Tuning a nanobody against a Marinobacter PilZ domain protein

The surface this nanobody covers, on a PilZ domain-containing protein from Marinobacter, is a patch of beta strands with exposed hydrophobic side chains, bordered by loops carrying charged and aromatic residues.

The target sequence is: MEHRLSKRIPGRVSLLVFKRGMPVATGLVQDASRRGVFVATDYDDVKLNQTVELELYYPDRTMESLRRLKAHVVRKSEQGIGLDFDMVENDALCIAHLLQWLQQHPKAQRHYSPMH

The starting nanobody is: QVQLVESGGGMVQPGGSLRLSCAASGFTFSNYVLSWVRRAPGKGPEWVSVIWPDPNLTSYADSVEGRFTISRDNAKNTLYLQMNSLKPEDTALYYCARAPSGNTGGSIFYWGQGTQVTVSS

Structure prediction before any mutation:
Amino acid sequence: MEHRLSKRIPGRVSLLVFKRGMPVATGLVQDASRRGVFVATDYDDVKLNQTVELELYYPDRTMESLRRLKAHVVRKSEQGIGLDFDMVENDALCIAHLLQWLQQHPKAQRHYSPMH
Amino acid sequence: QVQLVESGGGMVQPGGSLRLSCAASGFTFSNYVLSWVRRAPGKGPEWVSVIWPDPNLTSYADSVEGRFTISRDNAKNTLYLQMNSLKPEDTALYYCARAPSGNTGGSIFYWGQGTQVTVSS
């Protein structure tokens, strides 16, 4: 497996989206990099540059402090929300854990069972 | 149809304990993230706690961590909040909420009518 620091790593991690301290939606991480994350969700009541908080659901029961990320909205689409970690404060271990988890679970993203 | 009915509120002295319950119906309870939210008099809503379908995955607001415990019984379709070491600032109307599945905004959570908790001497 090739390590790429700037490459977006695909995956599936369930999460809650928080706005101003209130949970407002669920979603899925579809990919992430050190600079940001794309969240698949139907929730569209966010504005560009609005700050949201994400609570990630890991099956390995990661500690709460490693499950929380802050990001701001940089893109909206029908498929979801593009989020950027730039200019927000995060524990660097939280971002690193997400990327490590995605790298360790690539088959959950690229389903190997039968194309046929 | 989704229904959430909270119970177990009441009046209690500071330092006391209460256990809130939320009876749920109209959806597959075990598949959903569930939450407690409270509203103190004259204040906006405040998130209290959340529990995932895996009941070992929980999260708490800083103001209640270490004192409150969220739990769920999937066989009884019931969500619980054990509240210990209660303080006057815990006085609020407590609501049970079901998190959405990532659907459209504005229809984010289903809410009960709430159960009142009053902590006073």

Every structure and binding effect described here comes from prediction, and none has been measured. Residues are numbered sequentially along each chain, not by an antibody scheme. Each step mutates the running best and is compared with it.

Step 1 is L57N/I108L. In CDR2, Leu57 rests against target Tyr57 and Arg61, while Ile108 in CDR3 touches target Val24. Predicted binding is essentially unchanged, and the starting design stays. The variant cannot be placed reliably, so its contacts are unknown.

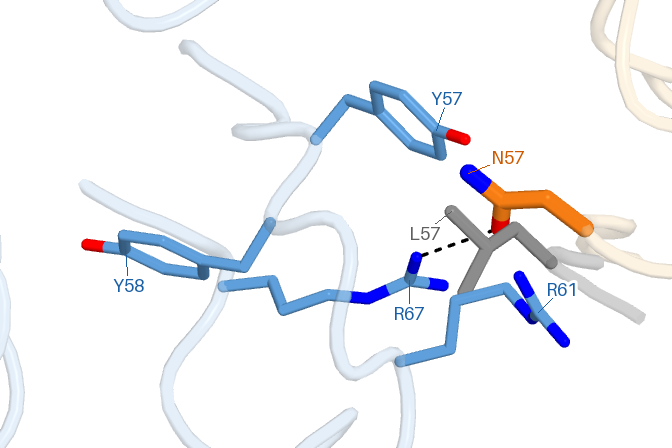
L57N near target Tyr57, Tyr58, Arg61 and Arg67, with the old side chain gray, the new one orange and target residues blue. Here and below, any dashes link polar atoms that lie close in one sampled model; the discussion ignores those that don't recur across predictions.

Step 2, S59N/F109Y, changes a serine that hydrogen bonds to target Glu64 and a phenylalanine lying against target Pro23 and Val24. Predicted affinity is lower. With no dependable pose, neither mutation can be singled out.

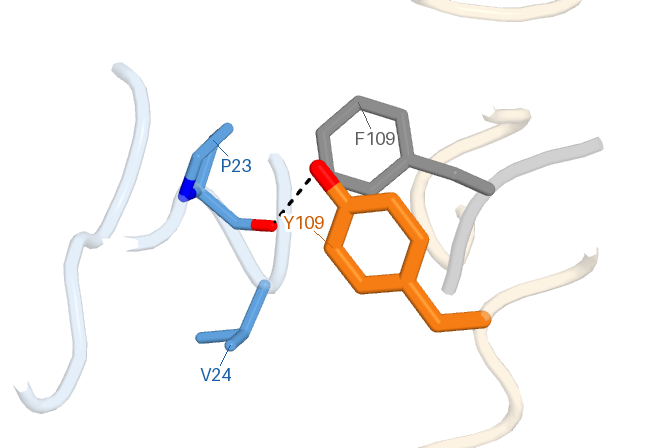
F109Y beside target Pro23 and Val24.

Step 3 tries P100V/T104N in CDR3. Pro100 makes a backbone hydrogen bond with target Thr26, and Thr104 grazes target Asp42. Predicted binding stays about level, and the pair is not kept. Val100 has no stable contact and Asn104 brushes target Thr41, but new contacts elsewhere, including a backbone bond from Ile108 to target Val24, may compensate.

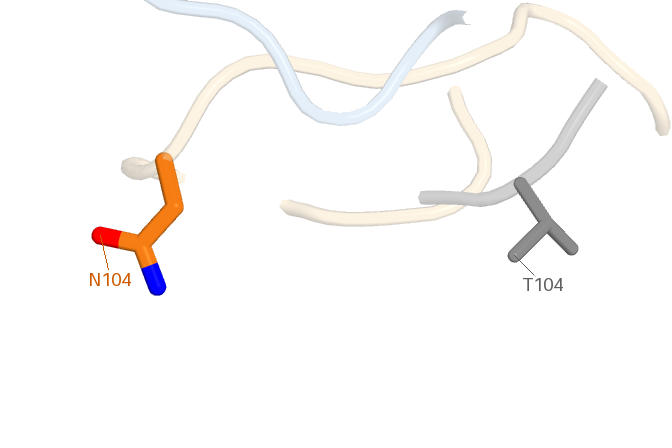
T104N, with the old binder overlaid on the new pose and no target residue close enough to draw.

Step 4, G102Q/G106L, replaces two CDR3 glycines that lightly touch target Thr26 and Tyr43, respectively. By the model, this variant is less likely to bind. Its pose is too uncertain to show why.

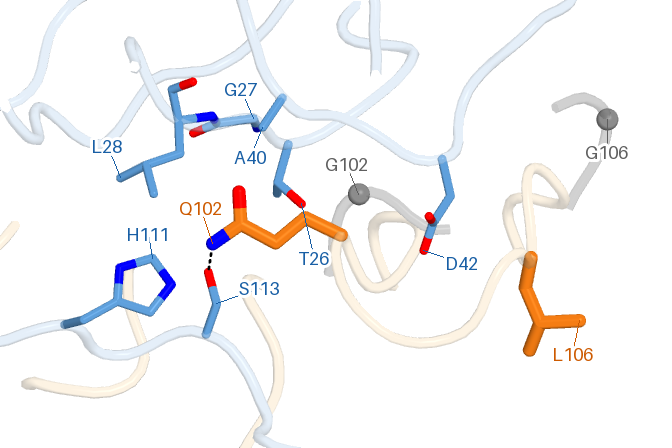
G102Q/G106L near target Thr26, Leu28 and Asp42.

Step 5 is S59K alone, at the CDR2 serine bonded to target Glu64. Predicted binding is reduced, and no reliable pose emerges. Lysine might be expected to pair with glutamate, so the result suggests that fit matters more here than charge.

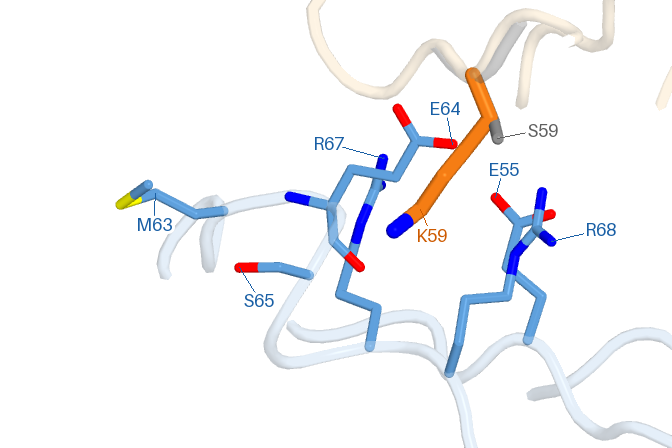
S59K overlaid on the earlier pose, near target Glu55, Glu64, Arg67 and Arg68.

Step 6 makes V50Y/N103K. Val50 in CDR2 sits against target Leu16, while Asn103 in CDR3 has no lasting contact. The pair is computed to be unfavorable. Tyrosine may crowd a snug hydrophobic contact, though the pose is uncertain and the lysine could also be responsible.

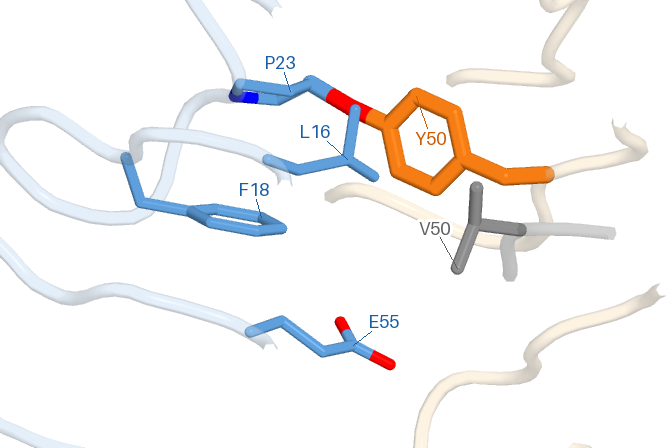
V50Y among target Leu16, Phe18, Pro23 and Glu55.

Step 7, S59D, puts an acid in place of the serine bonded to target Glu64. Predicted affinity is lower, with no trustworthy pose. Since both charges fare poorly, as does the asparagine-containing pair, the position probably suits a small, neutral hydroxyl.

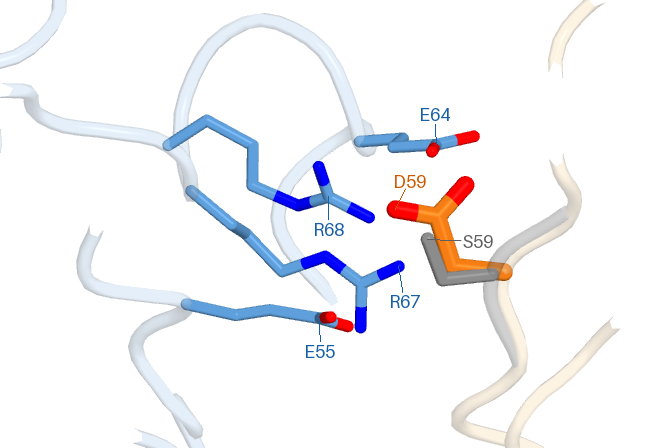
S59D overlaid on the earlier pose, near target Glu55, Glu64, Arg67 and Arg68.

Step 8 is W52R, at a CDR2 tryptophan spanning target Ser14, Leu15, Leu16 and Tyr57. Predicted binding is reduced. The variant has no clear placement, but a flexible, charged arginine is probably a poor substitute for a broad ring on this largely nonpolar patch.

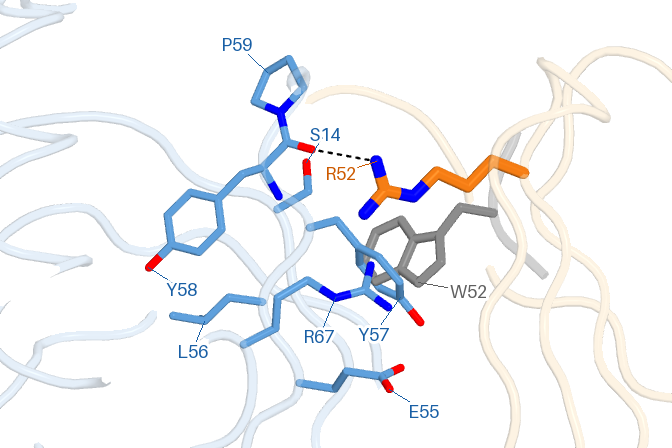
W52R near target Ser14, Glu55 and Tyr57.

Step 9, L57Y, changes the leucine that leans on target Tyr57 and Arg61. Predicted binding is greatly improved, and this becomes the running best. The new tyrosine keeps both contacts, reaches target Arg67 and hydrogen bonds to the backbone of target Leu56 and Tyr58. Trp52 also gains a hydrogen bond to target Glu55, although Pro100 loses its bond to target Thr26. The likely advantage is that tyrosine does two jobs: its ring covers more surface, and its hydroxyl anchors it to the target's main chain.

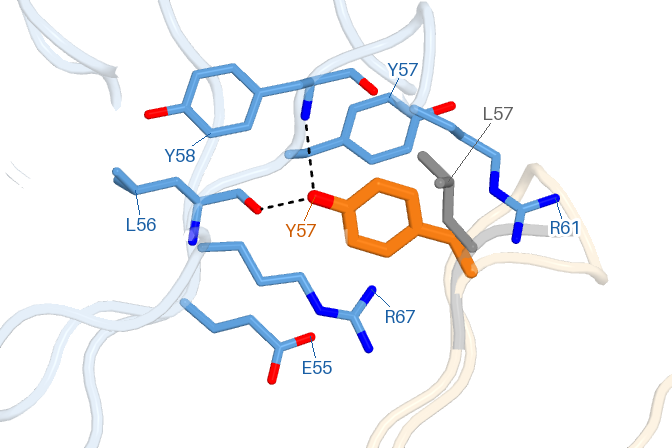
L57Y among target Leu56, Tyr57, Tyr58, Arg61 and Arg67.

Step 10 adds N103E/G105R. In the new running best, Asn103 grazes target Arg12 and Leu28, and Gly105 bonds backbone to backbone with target Asp42. The modelled interface deteriorates sharply. Glu103 only brushes Asp42, Arg105 rests on it without the backbone bond, and Ser101 loses its bond to target Thr26. The pair seems to unseat CDR3.

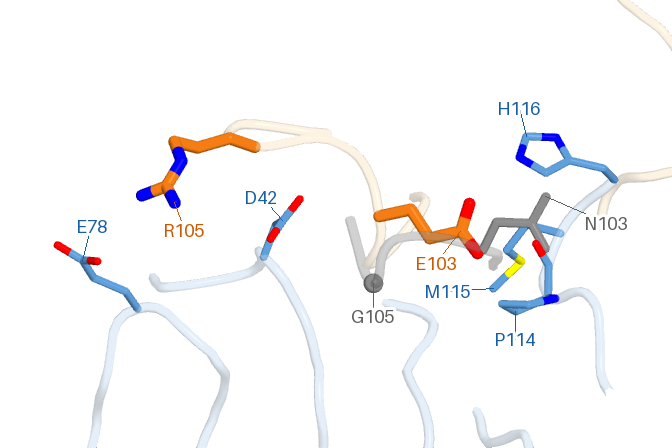
N103E/G105R near target Asp42, Glu78 and Pro114, with the old binder overlaid on the new pose.

Step 11 is I108R, at an isoleucine that now has no persistent target contact. Predicted affinity is lower. Arginine finds no partner either, so local contacts do not explain the result. The effect may be indirect, since contacts shift elsewhere and Ser59 loses a hydrogen bond to target Arg68.

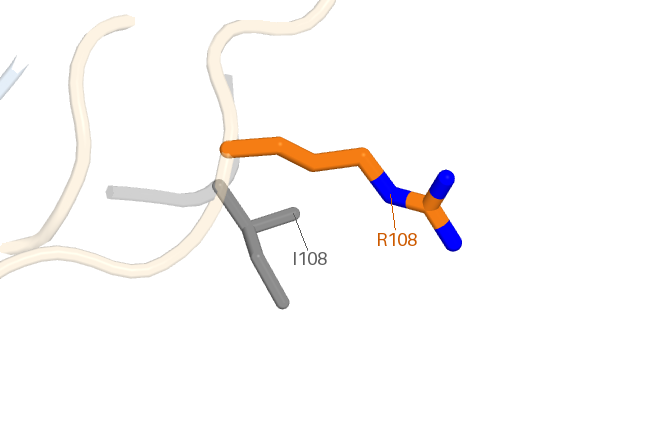
I108R, with no target residue close enough to draw.

Step 12 tries G102Y/G106Y. Gly102 skims target Thr26 and Leu28, and Gly106 now bonds to Thr26 through its backbone. The modelled interface improves, and both mutations join L57Y in the running best. Tyr102 makes a backbone hydrogen bond with target Ser14 and lies against target Tyr57 and Tyr112. Tyr106 keeps the Thr26 bonds and touches target Asp42, while Thr104 gains a backbone bond with Thr26. The rings plausibly add contact surface while preserving the loop's hold.

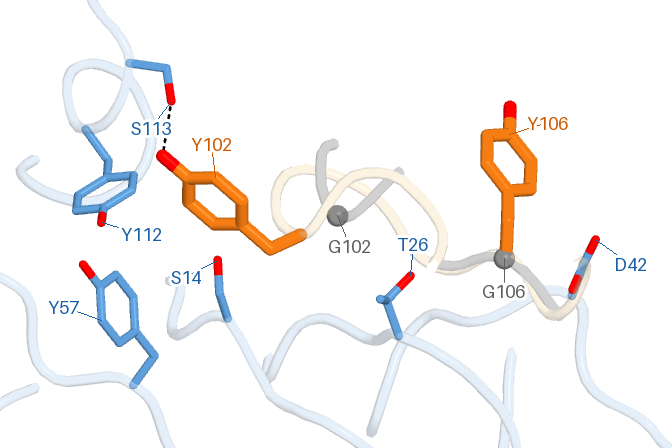
G102Y/G106Y with target Ser14, Thr26, Asp42, Tyr57 and Tyr112.

Step 13 combines G105R/I108R. Gly105 has its backbone bond to target Asp42, and Ile108 still lacks a steady partner. Predicted binding is reduced. Arg105 keeps that bond and reaches target Ala40, Thr41 and Gln79, while Arg108 stays unengaged. Tyr106, however, loses its backbone pairing with target Thr26, which may outweigh the additions.

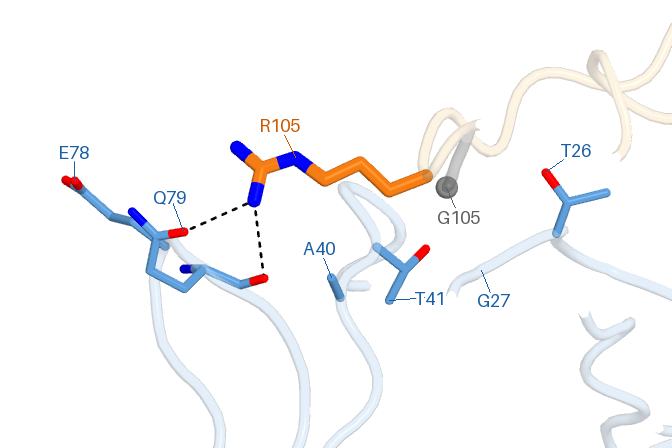
G105R near target Thr26, Ala40, Thr41 and Gln79.

Step 14 isolates G105R, at the glycine paired with target Asp42. Predicted affinity is much lower. Arginine touches Asp42 without the backbone bond, and Tyr106 again loses its pairing with target Thr26. Glycine probably permits a close approach or a backbone shape that arginine cannot match.

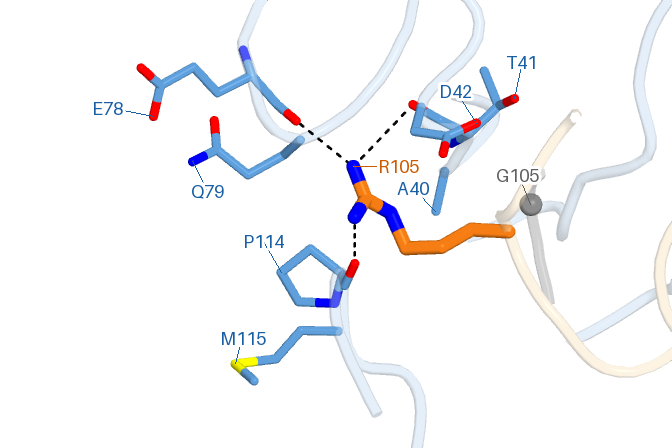
G105R near target Ala40, Thr41, Asp42 and Glu78.

Step 15 is N103E/Y106G. Asn103 has a backbone hydrogen bond with target Arg12, and Tyr106 bonds to target Thr26 while touching Asp42. Predicted binding is about the same, so the running best stands. The bonds from these positions to Arg12 and Thr26 survive, though Thr104 and Gly105 each lose a backbone bond. This hints that the ring at 106 is dispensable.

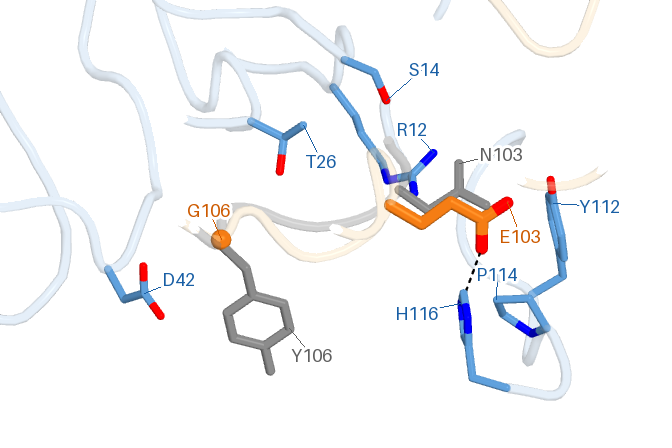
N103E/Y106G with target Arg12, Ser14, Thr26 and Asp42.

Step 16, N103W/Y106T, changes the same two residues, bonded to target Arg12 and Thr26. The combination is computed to be unfavorable. Both keep their bonds, Thr106 still touches target Asp42, and Trp103 adds contacts with target Tyr112, Ser113 and Pro114. Binder Asp54 slips off target Tyr57, but the contacts offer no clear explanation.

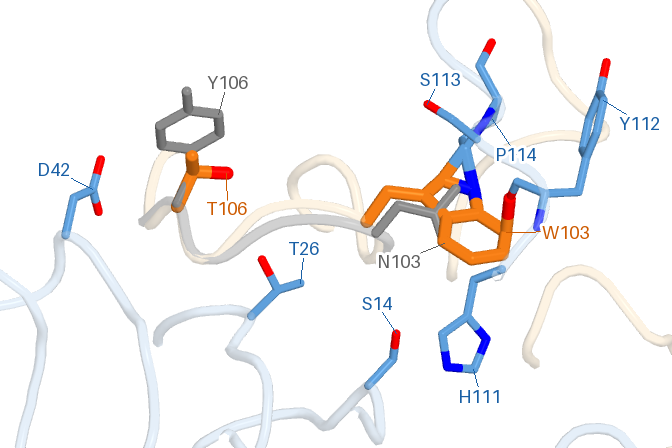
N103W/Y106T with target Thr26, Asp42, Tyr112, Ser113 and Pro114.

Step 17 applies N103E/G105R to the current running best, where Asn103 bonds with target Arg12 and Gly105 with target Asp42. By the model, the variant is far less likely to bind. Glu103 trades Arg12 for target His111, and Arg105 bonds to Asp42, but no longer backbone to backbone. Tyr102 loses its hold on target Ser14 and Tyr57, suggesting that the disturbance spreads along CDR3.

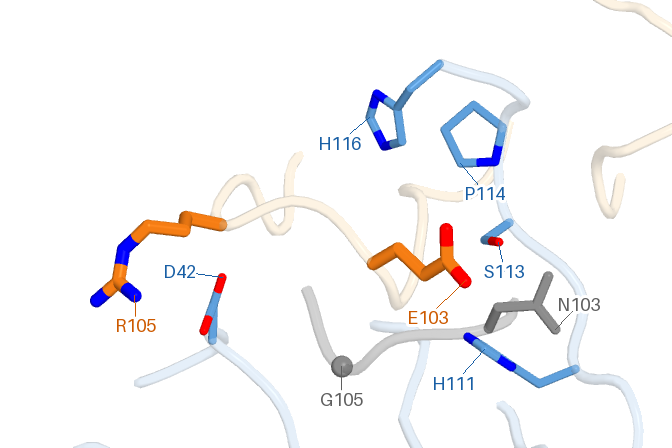
N103E/G105R near target Asp42 and His111, with the old binder overlaid on the new pose.

Step 18 makes N56D/Y106G. Asn56 in CDR2 has no stable contact, while Tyr106 bonds to target Thr26 and rests on Asp42. Predicted affinity is higher, and both mutations are kept. Asp56 forms a salt bridge with target Arg61, and Gly106 retains the backbone bonds to Thr26. The new charge pair is a plausible source of the gain, although N56D is never tested alone.

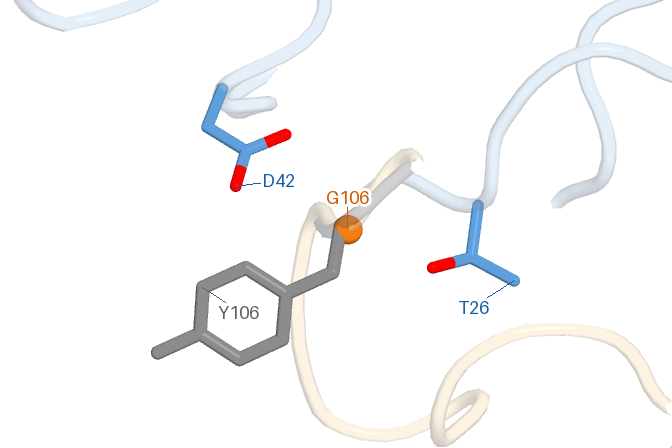
Y106G beside target Thr26 and Asp42.

The best design overall is the one from step 18, which carries N56D/L57Y/G102Y, with position 106 back to glycine. Its predicted binding is greatly improved over the start, and its interface is modelled with confidence.

Its sequence is: QVQLVESGGGMVQPGGSLRLSCAASGFTFSNYVLSWVRRAPGKGPEWVSVIWPDPDYTSYADSVEGRFTISRDNAKNTLYLQMNSLKPEDTALYYCARAPSYNTGGSIFYWGQGTQVTVSS

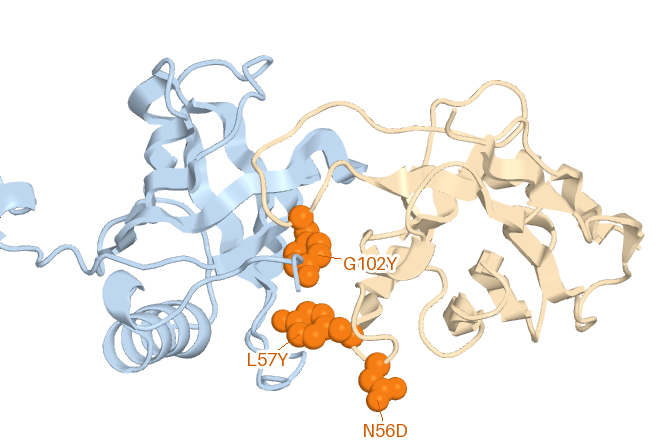
The final complex, with the target pale blue, the binder pale orange and the N56D/L57Y/G102Y side chains as orange spheres.

The predictions favor a binder that covers this target's strands with hydrophobic side chains. Framework Val37, Pro45 and Trp47, together with Phe109, cover target Phe18 and the stretch from Met22 to Ala25, while a compact Val50 and a broad Trp52 meet target Leu16. Elsewhere in CDR2, they favor tyrosine at 57 for packing and hydrogen bonding, acids at 54 and 56 facing target Arg61, and a small serine at 59, which ends up bonded to target Glu55 and Arg68.

In CDR3, the modelled grip depends largely on backbone hydrogen bonds with target Thr26 and Asp42. The favored loop has tyrosine at 102 and glycine at 105, and accepts either at 106. The changes to avoid, by these predictions, are arginine at 52, 108 and especially 105, and a charge of either sign at 59.